# A nanobody against the UPF0102 protein BWY06_02922

The target was the bacterial UPF0102 protein BWY06_02922.

Target sequence: MKRGRLGEELAAGHLMRAGWTLCARNWRAGRAGEIDIIAWDGDILVFVEVKTASTTRYGHPVTWVDARKQAQLAKLAELFVAQEDPVFSAMRFDVITIDAEKKPPAITHLVDAFRPDAAGRAG

Starting nanobody, numbered sequentially rather than by an antibody scheme: QVQLQESGGGLVMTGGSLRLSCAVSGRTFNLAAVAWFRQAPGKEREFVSGMLWDGGTTYSADSVKDRFTISRDKTKNTVYLQMNSLKPEDTAVYYCAAAKTYHPRTPFGPSHFDYWGQGTQVTVSS

All structures and binding effects described here were computed, not observed in experiments.

## Step 1: R105L

The R105L variant was predicted to bind far less well than the parent sequence. In the binder's CDR3, R105 had rested against target V87, whereas the leucine variant could not be placed on the target with confidence. Leucine would seem a natural partner for valine, so the position probably needed more than hydrophobic contact. R105 was retained.

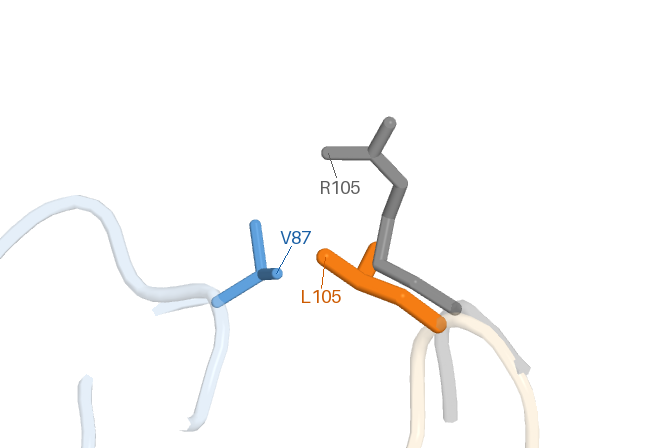
R105L overlaid on the earlier design's pose near target V87, with the old side chain gray, the new one orange and target residues blue. Only one of the repeated predictions is pictured each time, with dashes for its possible hydrogen bonds; only those that persist from model to model count as bonds in the text.

## Step 2: K100I

K100I was expected to weaken the complex and was not kept. The CDR3 lysine had only grazed target C23 and A24, yet isoleucine left the binding mode uncertain. Such light contacts did not explain the loss, although a branched hydrocarbon may have been a poor substitute for a flexible, charged side chain.

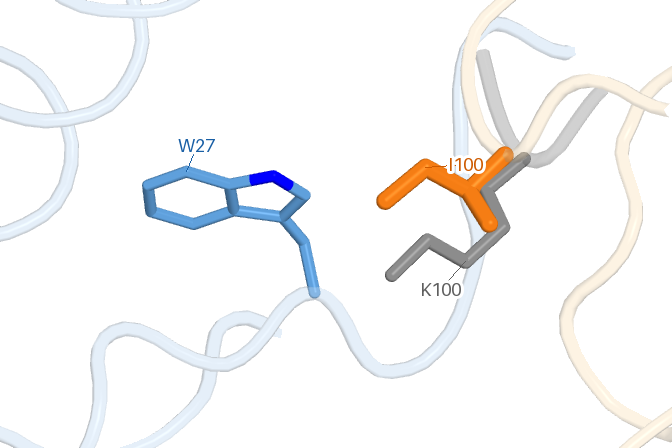
K100I beside target W27.

## Step 3: T101I

The computed effect of T101I on binding was neutral. T101, in CDR3, had packed against target E84 and formed a hydrogen bond with it. Isoleucine gave up that bond but lay against both F80 and E84 of the target helix, while binder H103 lost contact with target P86. The gain in nonpolar packing may have roughly offset these losses. The parent sequence stood.

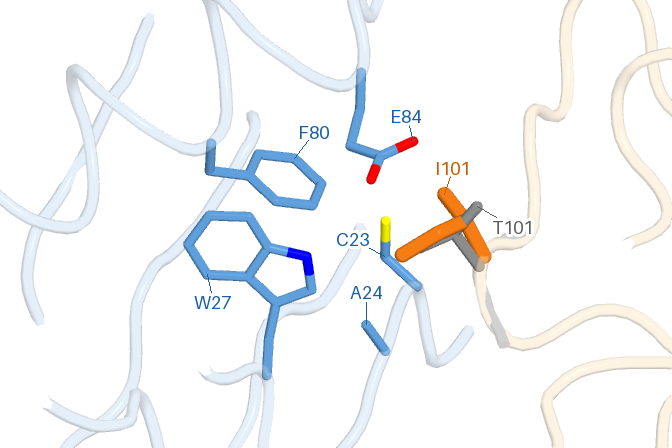
T101I among target C23, A24, W27, F80 and E84.

## Step 4: D54N

In predicted binding, the D54N variant fell far short of the parent sequence. D54, in CDR2, had touched target M16 and formed a salt bridge with target R25. With asparagine, no reliable pose emerged. Because the two side chains are nearly alike in size and shape, the result pointed to the negative charge as the feature that mattered. The aspartate stayed.

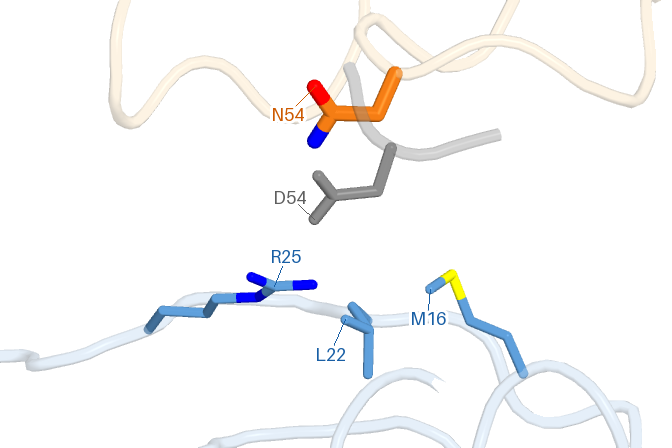
D54N with target M16, L22 and R25.

## Step 5: H103N

H103N was expected to loosen the complex and was set aside. The CDR3 histidine had hydrogen-bonded to target E84 and packed against both E84 and P86. Asparagine touched target W40 instead, and binder N30 lost its contact with target R25. An amide can form hydrogen bonds, but this one apparently lacked the reach and flat surface of the imidazole ring.

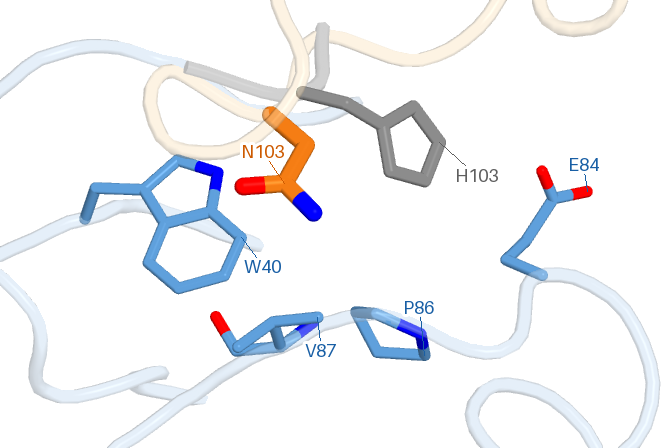
H103N among target W40, E84, P86 and V87.

## Step 6: H103R

The predicted effect of H103R was a large reduction in binding. Histidine's contacts with target E84 and P86 gave way to an unresolved binding mode, even though arginine could in principle pair with the glutamate. Taken with the asparagine result, this suggested that the site depended on histidine's particular size and geometry. H103 remained.

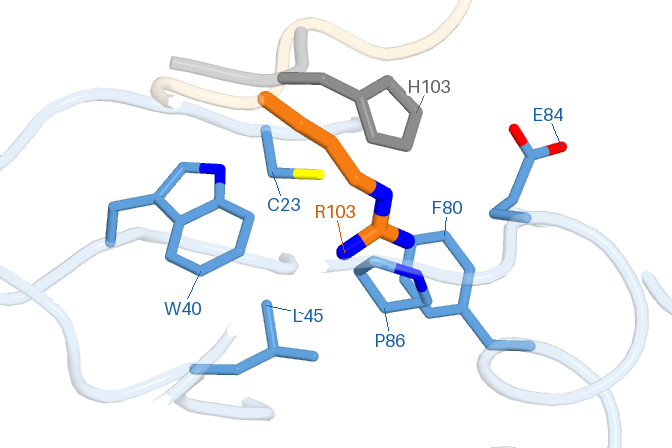
H103R overlaid on the earlier design's pose, among target C23, W40, L45, F80, E84 and P86.

## Step 7: T101Y

The T101Y variant was modelled as a much poorer binder than the parent sequence and was discarded. Threonine had sat against target E84 and hydrogen-bonded to it, but the tyrosine variant found no dependable placement. Since isoleucine had been tolerated, the aromatic ring was probably too large for the space beside the target helix.

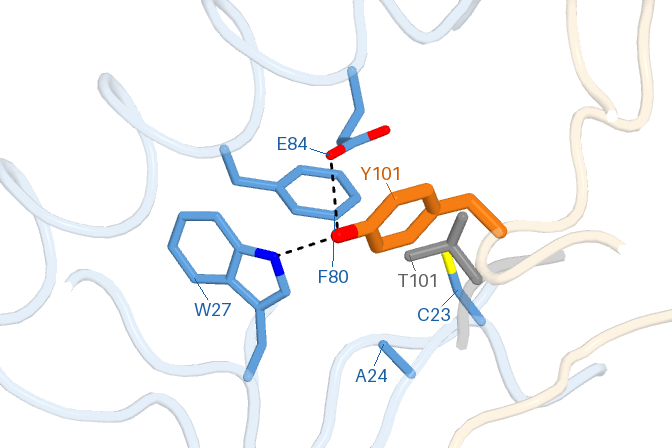
T101Y with target C23, A24, W27, F80 and E84.

## Step 8: F29Y

F29Y was expected to strengthen the complex, and it entered the parent sequence. In CDR1, phenylalanine had leaned on target R5 and N26, while tyrosine kept only the contact with R5. The contacts therefore did not account for the gain. One possibility was that the hydroxyl suited these polar surroundings while the ring continued to support the arginine.

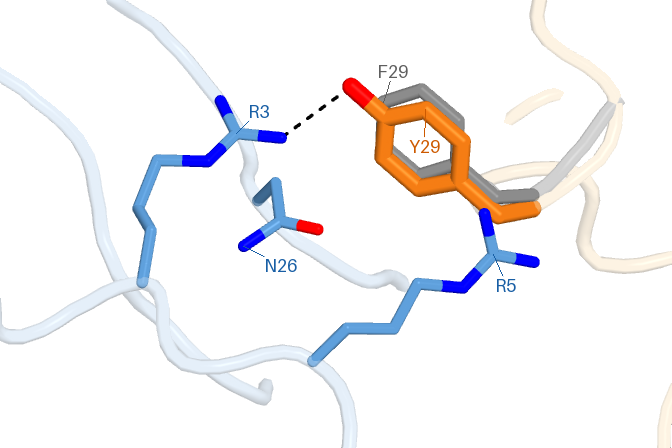
F29Y near target R3, R5 and N26.

## Step 9: T101V

Judged against the parent sequence, now carrying Y29, T101V improved predicted binding and was carried forward. In this background threonine had packed against target F80 and E84 and hydrogen-bonded to E84. Valine preserved the packing without the bond. It has nearly the shape of threonine, with a methyl in place of the hydroxyl, so a compact nonpolar surface beside F80 appeared to be worth more than the hydrogen bond.

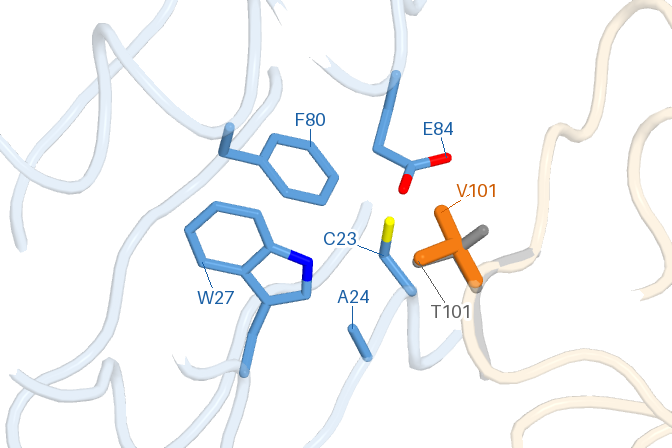
T101V among target C23, A24, W27, F80 and E84.

## Step 10: G55S

The G55S variant's predicted binding paralleled that of the parent sequence. Glycine at this CDR2 position had only brushed target M16, and serine did the same. There seemed to be room for a small side chain but little for it to engage, and glycine was kept.

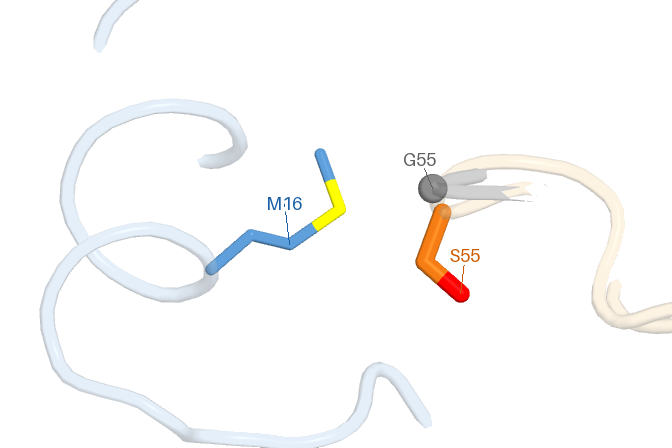
G55S near target M16.

## Step 11: K100R

K100R was expected to leave the complex about as stable as before and was not adopted. Arginine retained lysine's faint contacts with target C23 and A24 and extended to W27 and Q83, again only lightly. Unlike isoleucine, it preserved a long, positively charged side chain, which may explain why it was tolerated.

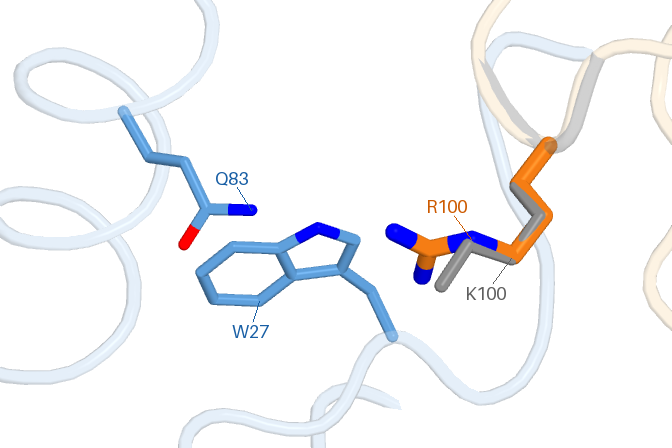
K100R with target W27 and Q83.

## Step 12: Y102K

The computed effect of Y102K was a severe loss of binding. Y102, in CDR3, had packed against target T21, formed a main-chain-to-main-chain hydrogen bond with target C23, and made a backbone hydrogen bond to target W40. The lysine variant had no convincing pose. Lysine offers the same backbone groups, so the aromatic ring probably helped to seat the loop against the target's strands. Tyrosine was retained.

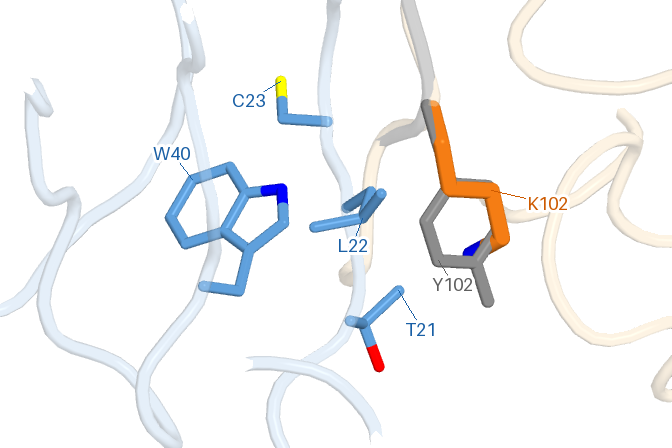
Y102K beside target T21, L22, C23 and W40.

## Step 13: R105S

The R105S variant was predicted to underperform the parent sequence and was dropped. In this parent, R105 had formed a salt bridge with target D43 as well as touching V87. Serine kept only the V87 contact. Both serine and leucine removed the positive charge, which suggested a role for attraction to the acidic target loop. The bridge was not present in every model containing R105, however, and it did not explain why leucine had fared so much worse.

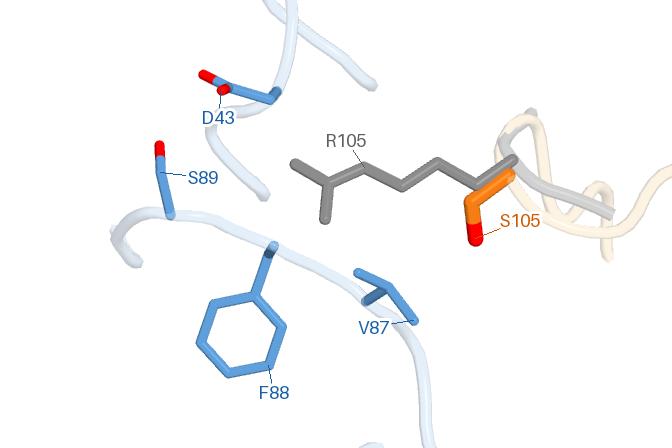
R105S with target D43, V87, F88 and S89.

## Step 14: H112R

H112R was expected to stabilize the complex and became part of the parent sequence, alongside Y29 and V101. The histidine, late in CDR3, had made no consistent contact with the target. Arginine formed a hydrogen bond to the backbone of target E84. Its greater length probably let it bridge the gap, and its charge may have suited the neighborhood of target E84 and D85.

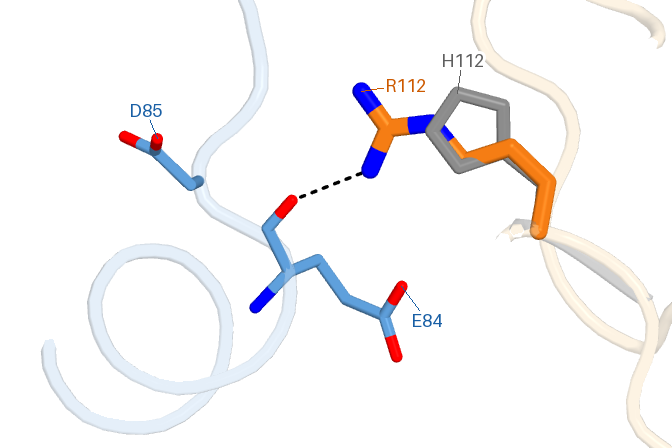
H112R beside target E84 and D85.

## Step 15: V101L

The predicted effect of V101L was a steep drop in binding, so valine stayed. Valine had nestled against target F80 and E84, whereas leucine yielded no trustworthy pose. Leucine and isoleucine are isomers, yet only isoleucine had been tolerated, albeit in an earlier background. Threonine, valine and isoleucine all branch at the beta carbon, while leucine and tyrosine carry their bulk farther out. The site thus seemed to select for shape as well as hydrophobicity.

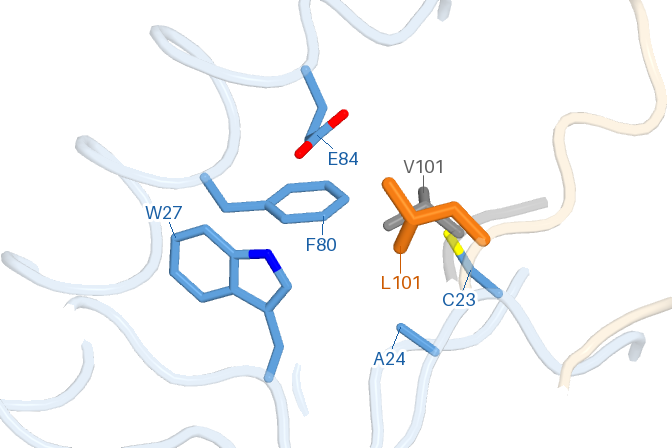
V101L among target C23, A24, W27, F80 and E84.

## Step 16: L52S

The L52S variant trailed the parent sequence in predicted binding and was not kept. At this CDR2 position, both leucine and serine made only glancing contact with target T21. With serine, however, binder D54 no longer packed against target L22. Leucine may therefore have acted indirectly, supporting the loop that presented the aspartate.

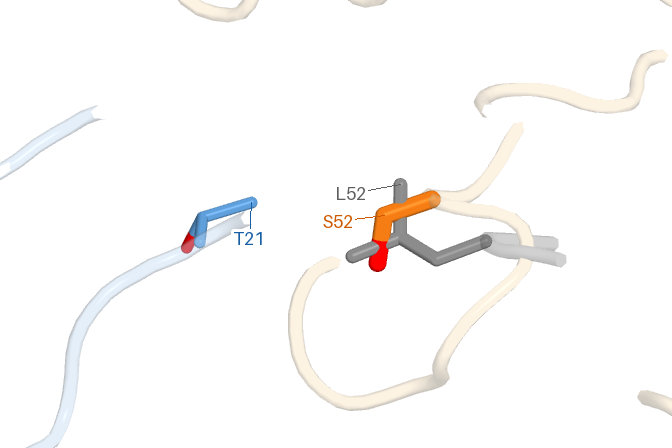
L52S near target T21.

## Step 17: K100R

K100R, now tested in the parent sequence containing R112, was again expected to leave binding essentially unchanged. Lysine and arginine each skimmed target C23 and A24, and the earlier light contacts with W27 and Q83 did not recur. The two basic residues appeared interchangeable here, and lysine remained.

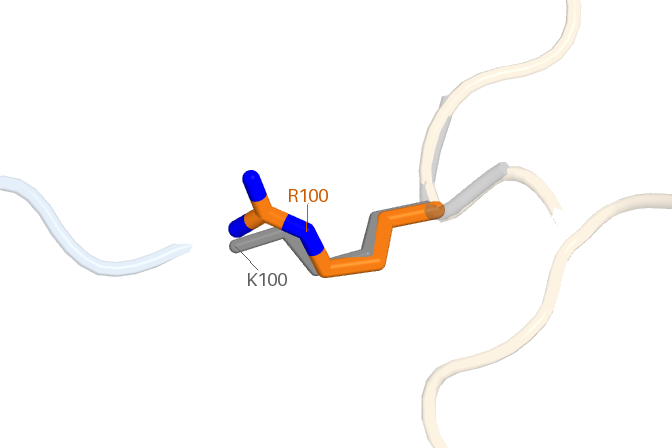
K100R, with no target residue close enough to be drawn.

## Step 18: G55S

The computed effect of G55S in the R112 background was neutral as well. Serine, like glycine, lay at the fringe of target M16 and gained no firm interaction. The change was not carried forward.

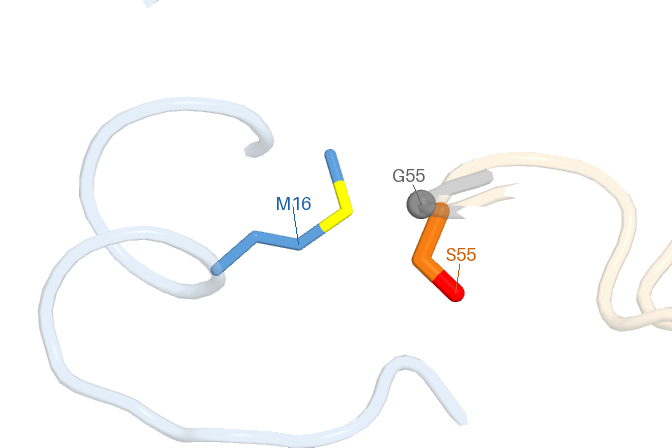
G55S beside target M16.

## The final design

The best design was F29Y+T101V+H112R. It was predicted to bind far better than the starting nanobody, and its interface was modelled with confidence.

Final sequence: QVQLQESGGGLVMTGGSLRLSCAVSGRTYNLAAVAWFRQAPGKEREFVSGMLWDGGTTYSADSVKDRFTISRDKTKNTVYLQMNSLKPEDTAVYYCAAAKVYHPRTPFGPSRFDYWGQGTQVTVSS

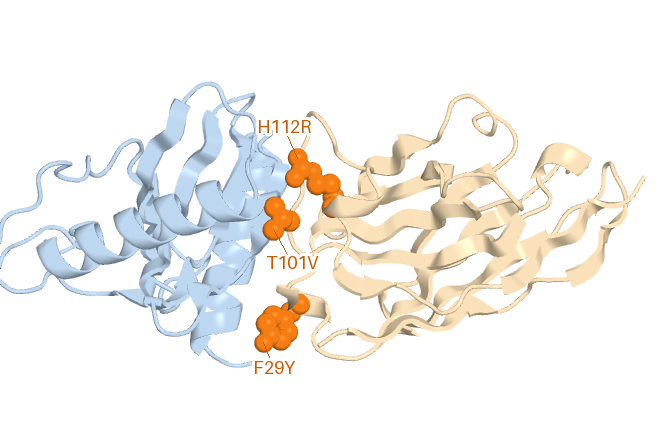
The whole final complex, with the target pale blue, the binder pale orange and the side chains that differ from the start shown as orange spheres.

## What the predictions favored

CDR3 carried most of the modelled interface. At binder position 101, the predictions favored a small, nonpolar, beta-branched side chain against target F80 and E84, with valine the best of those tried. They favored keeping Y102 against the target's strands at T21, C23 and W40, and H103 against target E84 and P86. Binder P104 also rested on target W40 but was never varied. Arginine was preferred at position 105, near target V87 and D43, and at position 112, where it reached the backbone of target E84.

Outside CDR3, the predictions favored a negative charge at binder position 54 to pair with target R25, leucine at 52 as a likely support for that loop, and tyrosine over phenylalanine at 29 against target R5. There was some latitude at binder position 100, which accepted lysine or arginine, and at 55, which accepted glycine or serine.

The largest predicted losses came from neutralizing D54 or from placing leucine or tyrosine at 101, lysine at 102, arginine at 103 or leucine at 105. The predictions also argued against isoleucine at 100, asparagine at 103, and serine at 52 or 105.